The target was endoribonuclease VapD 1 from Riemerella anatipestifer.

Target sequence: MVISDLEKYYGKPYNNAYYEISNILQEFGFFRTQGSVYLNNNSDMANLMEAIQTLSEVEWFANSVRDIRGFRVEDWSNFTKLVKRKATN

Starting minibinder, 72 residues: SDELEELMRNTVFIFADLKGDPAAYKELFGEPLDGEFDEERDRKLREIVIEILKRQLAEERRRREAAAAASQ

This is the structural model for those sequences.
């Protein structure tokens, strides 16, 4: 009667999951590099947000994702300086 | 370098960890996911992305040098 959403949405067709993610993200200019990392070397945060929102509308993805991050690489560098100041070094 | 910094300014990335694929996470981080946000995990992810960008720049430089040599 109750079926785990995890098994229903990604257990059987999950071998194509990365291709489907890549195909969706490719329309926003992203390409897959290593594992679950996708890059766009010439984009902005608005495009990033649209890509993430499109992924969130895909039901099997929304039920299968554990963690999703999206940043501009330089902005993440700025947070690195803050983290270093708090660390014991 | 100025090229790396410009690439970092123009590059956005997505990291999407799927519950059913512990191997992809382990490939990136060398250890299984523990399920908690971690400053060290984010730092390592950033370092991985920067290395990818450095590799892209090295490949682009090789293409430019080959093109210049062919035009001589």
């Amino acid at each position: 009667m109750v079926i785990s959403d995890l098994e229903k949405y990604y257990g059987k067709p999950y071998n194509n999951a990365y291709y489907e993610i890549s195909n969706i993200l490719q329309e926003f200019g992203f390409f897959r590099t290593q594992g679950s990392v996708y890059l766009n070397n010439n984009s902005d945060m608005a495009n990033l947000m649209e890509a993430i929102q499109t992924l969130s509308e895909v039901e099997w993805f929304a039920n299968s994702v554990r963690d999703i991050r999206g940043f501009r690489v330089e902005d993440w560098s700025n947070f690195t300086k803050l983290v270093k100041r708090k660390a014991t070094n | 370098s100025d090229e790396l910094e410009e690439l970092m300014r123009n590059t956005v990335f997505i990291f999407a960890d799927l519950k059913g694929d512990p191997a992809a996470y382990k490939e990136l981080f060398g250890e299984p996911l523990d399920g908690e946000f971690d400053e060290e995990r984010d730092r390592k992810l950033r370092e991985i992305v920067i290395e990818i960008l450095k590799r892209q720049l090295a490949e682009e430089r090789r293409r430019r040098e080959a093109a210049a040599a062919a035009s001589q």

All structures and outcomes described here were computed, and none was confirmed by experiment.

After V49→P, the binder was predicted to hold the target far more loosely than the starting design, which remained the incumbent. V49, in the binder's third helix, had rested against target L39, whereas the proline variant could not be placed on the target with confidence. Proline cannot donate the backbone hydrogen bond that a helix relies on, so distortion of the helix was a plausible cause.

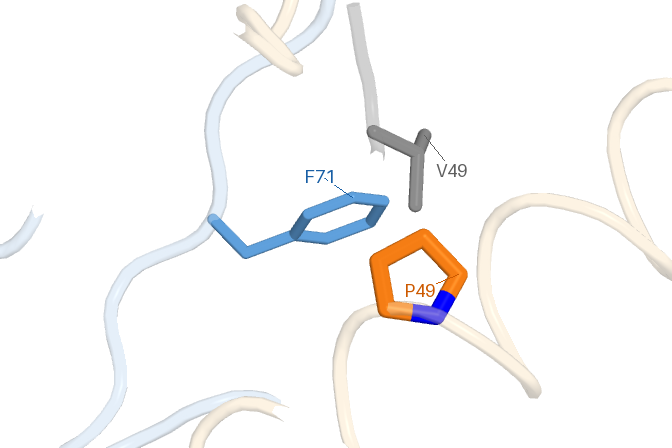
V49→P near target F71, with the old binder laid onto the new pose, the old side chain in gray, the new one in orange and the target in blue. Only one of the repeated predictions is pictured each time, with dashes for its possible hydrogen bonds; the discussion ignores those that don't recur across predictions.

L18→W probably made a worse binder, according to the prediction, and was discarded. On the binder's strand, L18 had lain among target Y18, I21, F61 and S64. Tryptophan exchanged I21 for target V65, while neighbouring binder K19 lost its hydrogen bond to the backbone of target N63. The large ring may have fitted this hydrophobic patch only by disturbing the adjoining loop.

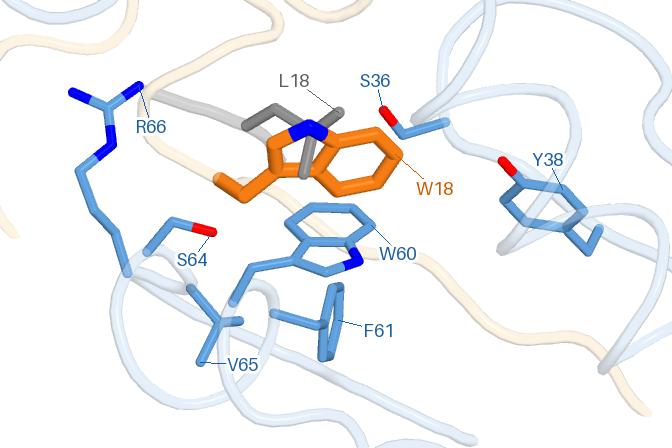
L18→W among target residues including W60, F61, S64 and V65.

The F15→N variant's modelled grip was about as tight as before, and the incumbent stood. Binder F15, also on the strand, had touched target S36 and R69. Asparagine gave up the packing against R69 but kept the backbone hydrogen bond to it, touched target V37 and hydrogen-bonded to S36. An aromatic ring therefore seemed dispensable here.

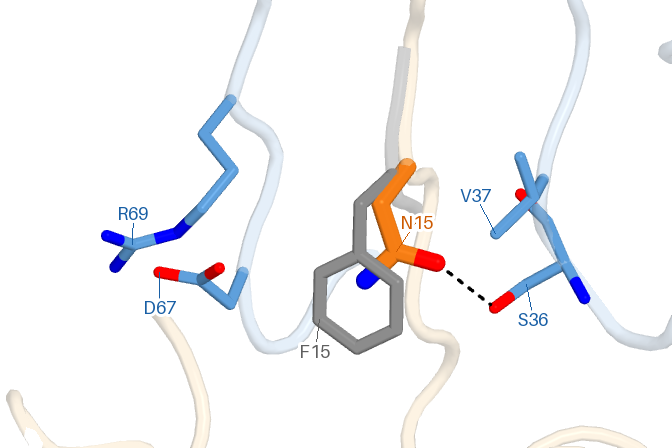
F15→N with target S36, V37, D67 and R69.

When binding was computed for I14→R, it came out far weaker than the incumbent's, and the substitution was rejected. From the binder's strand, I14 had reached into a hydrophobic cluster of target L25, F30, L48 and I68. With arginine, no reliable arrangement of the complex emerged. The likely difficulty was burying a long, charged side chain where little could replace the water around it.

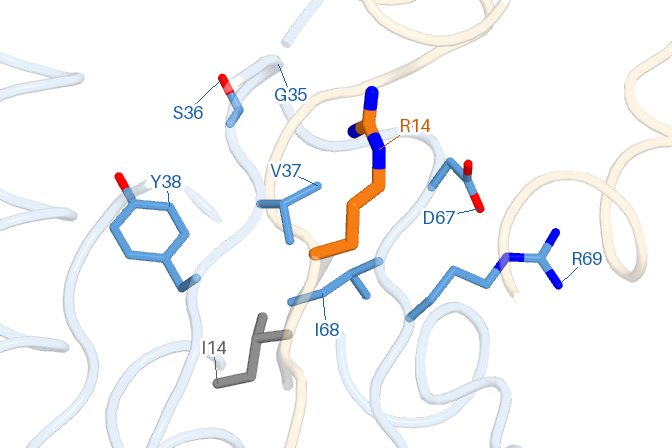
I14→R with target residues including S36, V37, Y38 and I68.

With L33→Q, the binder was expected to hold on about as tightly as the incumbent, which was retained. L33, in a binder loop, had leaned on target R66, and glutamine found no lasting partner on the target. That the contact could go with little effect suggested that it contributed little.

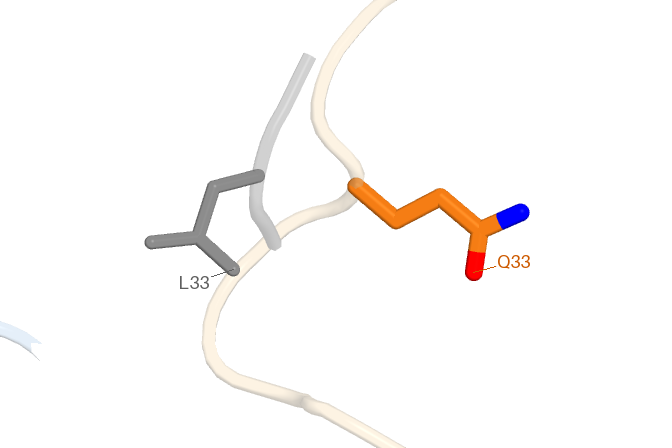
L33→Q with the old binder superimposed on the new pose and no target residue near enough to draw.

The prediction marked V12→A as a probable loss of affinity, so valine stayed. At the start of the binder's strand, V12 had contacted target F30, S43, D44, L48 and R72. Alanine preserved the backbone hydrogen bond with target N40, but its packing shrank to F30. Backbone pairing apparently needed the support of a side chain large enough to fill this space.

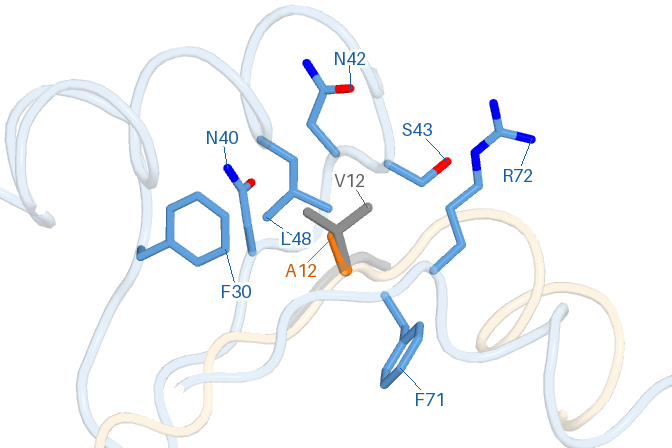
V12→A with target residues including F30, N40, S43, L48 and R72.

The predicted grip of the A16→Y variant was slightly tighter than before, and this design became the incumbent. Binder A16, on the strand, had packed only against target F61, whereas tyrosine also reached target Y18, I21, S36, Y38 and I68. The ring seemed to fill a largely hydrophobic space that alanine left open. Contacts lost nearby, including that of binder L18 with target I21, may have limited the gain.

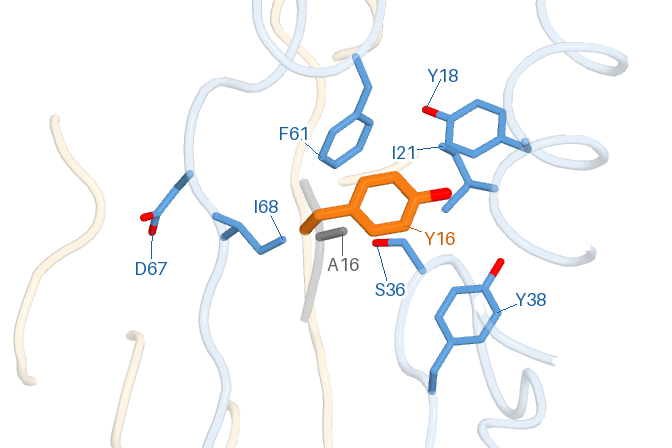
A16→Y among target Y18, I21, S36, Y38, F61, D67 and I68.

Assessed on this new background, the D42→P variant was predicted to bind about as strongly as the incumbent and was not kept. D42, in the binder's third helix, had formed a salt bridge with target R69; proline instead lay against target F71. The new packing may have offset the lost charge pair, and a position earlier in the helix than 49 may have accommodated proline more easily.

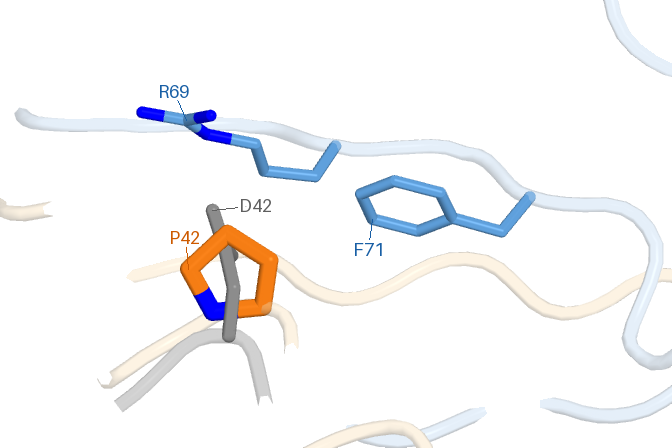
D42→P beside target R69 and F71.

After I14→K, the modelled hold on the target was far looser than the incumbent's, and isoleucine was retained. In the incumbent, this strand residue sat among target F30, L48, I52 and I68, but the lysine variant yielded no trustworthy pose. Its resemblance to the arginine result strengthened the inference that this nonpolar pocket could not accept a long, positively charged side chain.

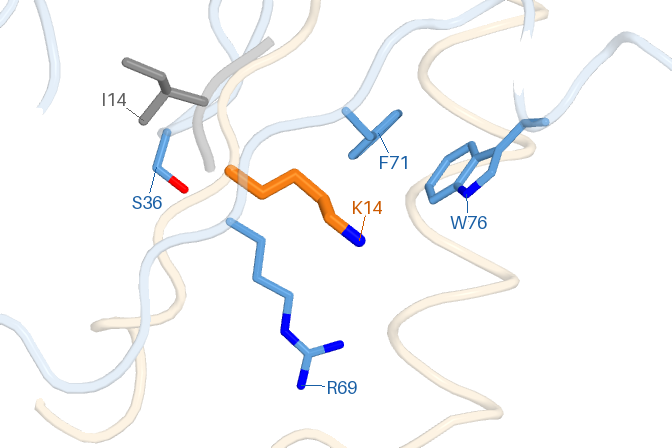
I14→K with target S36, R69, F71 and W76, the old binder overlaid on the new pose.

G20→W was computed to be a probably neutral change and was left out. Binder G20, in the loop after the strand, had only grazed target Y14. Tryptophan spread across target L6, Y14, A17, W60 and S64 and hydrogen-bonded to S64, although binder N10 lost its backbone hydrogen bond with target S43. The contacts did not clearly explain why so much added packing brought no advantage.

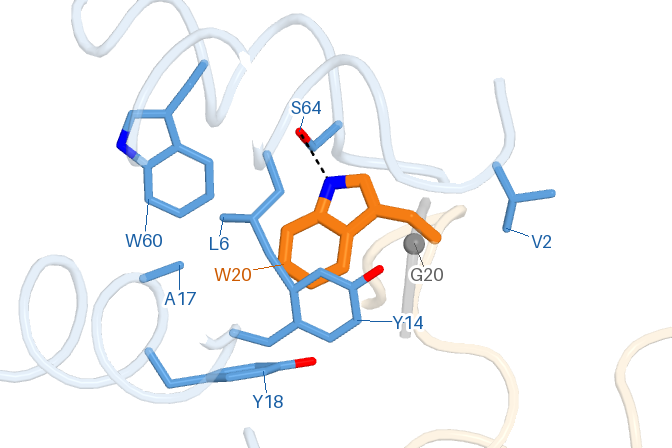
G20→W with target residues including L6, Y14, A17, W60 and S64.

The T11→Y variant's expected grip was neither appreciably tighter nor looser, leaving the incumbent in place. Just ahead of the binder's strand, T11 had touched target L39, N41 and V73 and hydrogen-bonded to N41. Tyrosine lost that bond and the packing on V73, but added target F31 and N40 and kept the backbone pairing with V73. The exchange appeared to be roughly even.

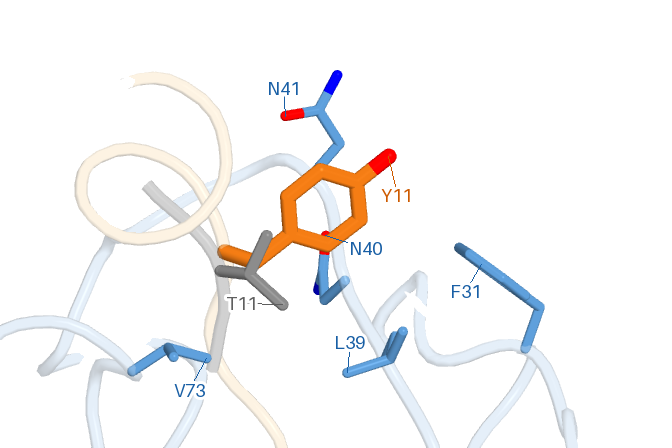
T11→Y with target F31, L39, N40, N41 and V73.

For F37→Q, computed binding was about as strong as the incumbent's, and the substitution was not adopted. F37, in a binder loop, had lain against target D67 and R69, with its backbone hydrogen-bonded to R69. Glutamine made no persistent contact with the target. Either phenylalanine added little, or gains elsewhere, such as backbone pairing between binder Y16 and target S36, made up for its removal.

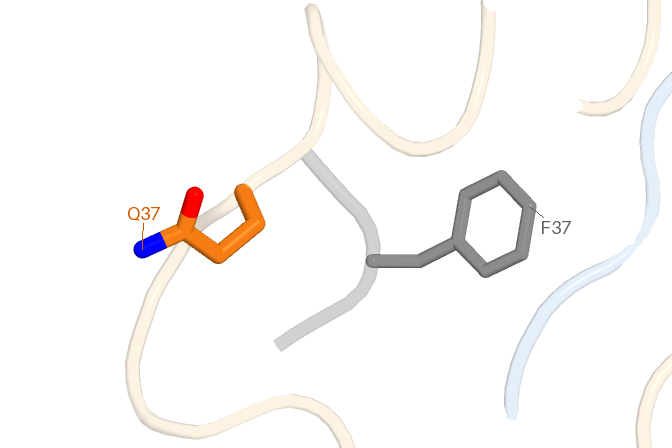
F37→Q with the old binder laid onto the new pose and no target residue within drawing range.

Following M8→Y, the binder was predicted to hold the target about as firmly as the incumbent, so methionine remained. In the binder's first helix, M8 had packed against target V73 and E74, while tyrosine packed against target V73 and S77. Both kept the backbone hydrogen bond with E74, which may have mattered more than the identity of the side chain.

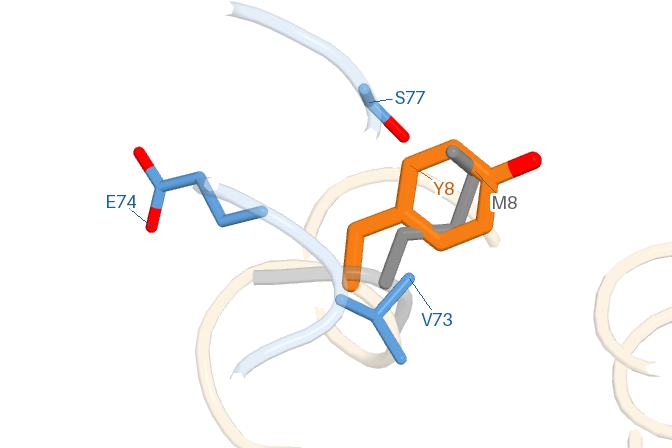
M8→Y beside target V73, E74 and S77.

D17→L probably gave a better binder, by prediction, and joined Y16 in a new incumbent. On the binder's strand, D17 had paired through its backbone with target R66 and D67 and formed a salt bridge with R66. Leucine kept the pairing without the salt bridge, and R66 gained a hydrogen bond to the backbone of binder G35. Removing a negative charge beside target D67 may have been worth more than the ion pair, since a carboxylate there could suffer both repulsion and loss of water.

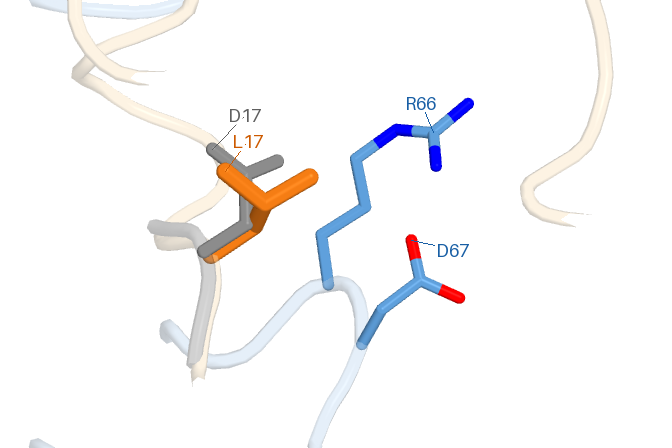
D17→L alongside target R66 and D67.

The F15→E variant's grip was modelled as looser than before, and the design was set aside. Like phenylalanine, glutamate at this strand position touched target V37 and paired with the backbone of target R69, and it even added a salt bridge to R69. Because neutral asparagine had been tolerated on the starting background, the charge was a likelier culprit than the missing ring. The salt bridge perhaps failed to repay the cost of partly burying a carboxylate.

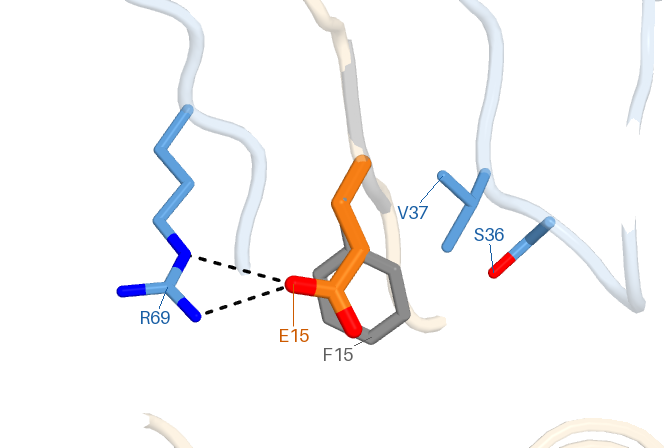
F15→E with target S36, V37 and R69.

Binding of the D42→E variant was predicted to be about as strong as that of the incumbent, which stayed unchanged. From the binder's third helix, either acid lay against target R69 and formed a salt bridge with it. The flexible arginine presumably accommodated the extra methylene group.

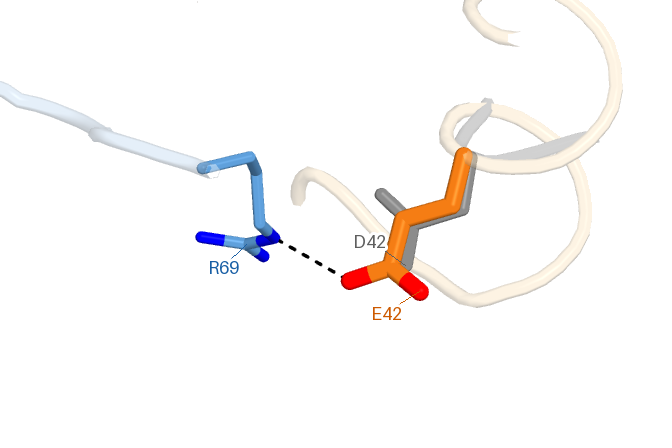
D42→E next to target R69.

After L17→N, the computed hold on the target was much the same as the incumbent's, and leucine was kept. Asparagine maintained the strand's backbone pairing with target R66 and D67, and added packing and hydrogen bonds to D67. Since it resembles aspartate in size yet performed like leucine, the earlier gain at binder position 17 was more plausibly due to removing the charge than to adding hydrophobicity.

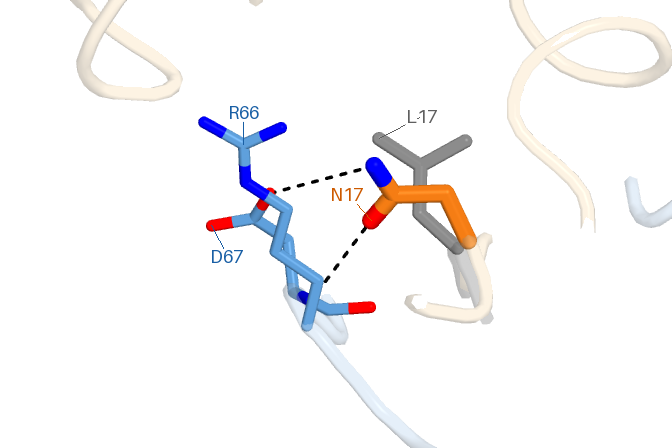
L17→N alongside target R66 and D67.

F37→W was predicted to be a probable improvement in binding, and the design, which also carried Y16 and L17, became the incumbent. In its binder loop, tryptophan met target D67 and R69 as phenylalanine had, although the backbone hydrogen bond to R69 disappeared. Binder D42 also shifted its packing from R69 to target F71. The broader indole may have stacked on the arginine more effectively, which would fit tryptophan helping where phenylalanine had shown no clear advantage over glutamine.

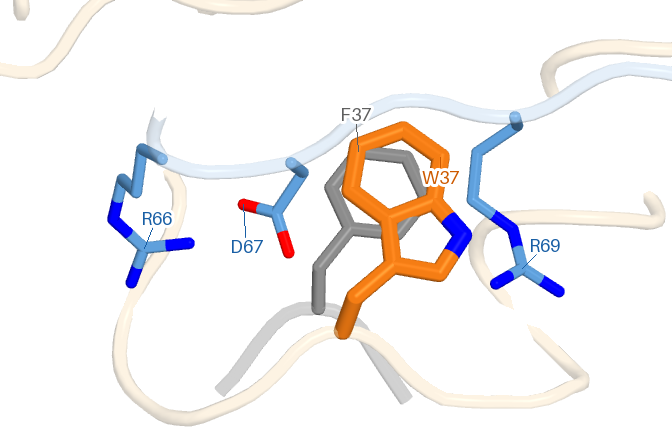
F37→W with target R66, D67 and R69.

The L45→M variant's predicted grip was far looser than before, and the substitution was rejected. L45, in the binder's third helix, had been seated against target R69 and W76, whereas methionine touched target V37 instead. Binder D42 also lost contact with W76, and binder Y16 its packing on target S36. Branched leucine may have braced the helix in a way that flexible methionine could not, though the contacts only partly explained so large an effect.

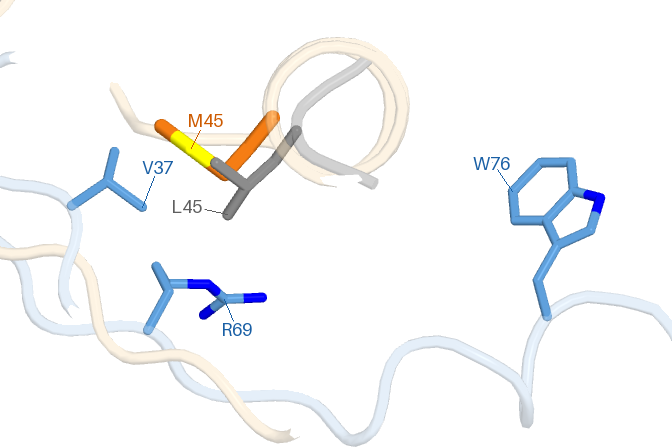
L45→M with target V37, R69 and W76.

The best design overall thus combined A16→Y, D17→L and F37→W. It was predicted to bind far better than the starting design, and its interface was modelled with confidence.

Final sequence: SDELEELMRNTVFIFYLLKGDPAAYKELFGEPLDGEWDEERDRKLREIVIEILKRQLAEERRRREAAAAASQ

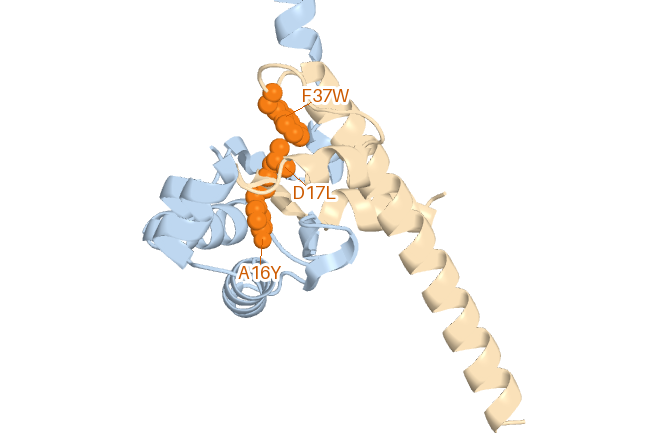
The whole final complex, with the target in pale blue, the binder in pale orange and the side chains that differ from the start as orange spheres.

Taken together, the predictions favored a binder whose strand, residues 12 to 18, paired with the target's backbone while fitting nonpolar side chains into its hydrophobic surfaces. Binder V12 and I14 supplied branched side chains around target F30, and binder L18 suited the patch at target Y18 and F61 better than tryptophan did. Tyrosine at binder position 16 was slightly preferred to alanine. The intervening binder positions 15 and 17 accepted either a hydrophobic residue or asparagine, but fared worse with the acids tried, despite their salt bridges. Beyond the strand, the predictions favored tryptophan at binder position 37, against target D67 and R69, and leucine at binder position 45, against target R69 and W76.

The substitutions tried at binder positions 8, 11, 20, 33 and 42 made little predicted difference, even when they added contacts. The changes most strongly disfavored in the binder were a positive charge at position 14, proline within the helix at 49 and methionine at 45, with lesser penalties for shrinking the side chain at 12 or enlarging it at 18.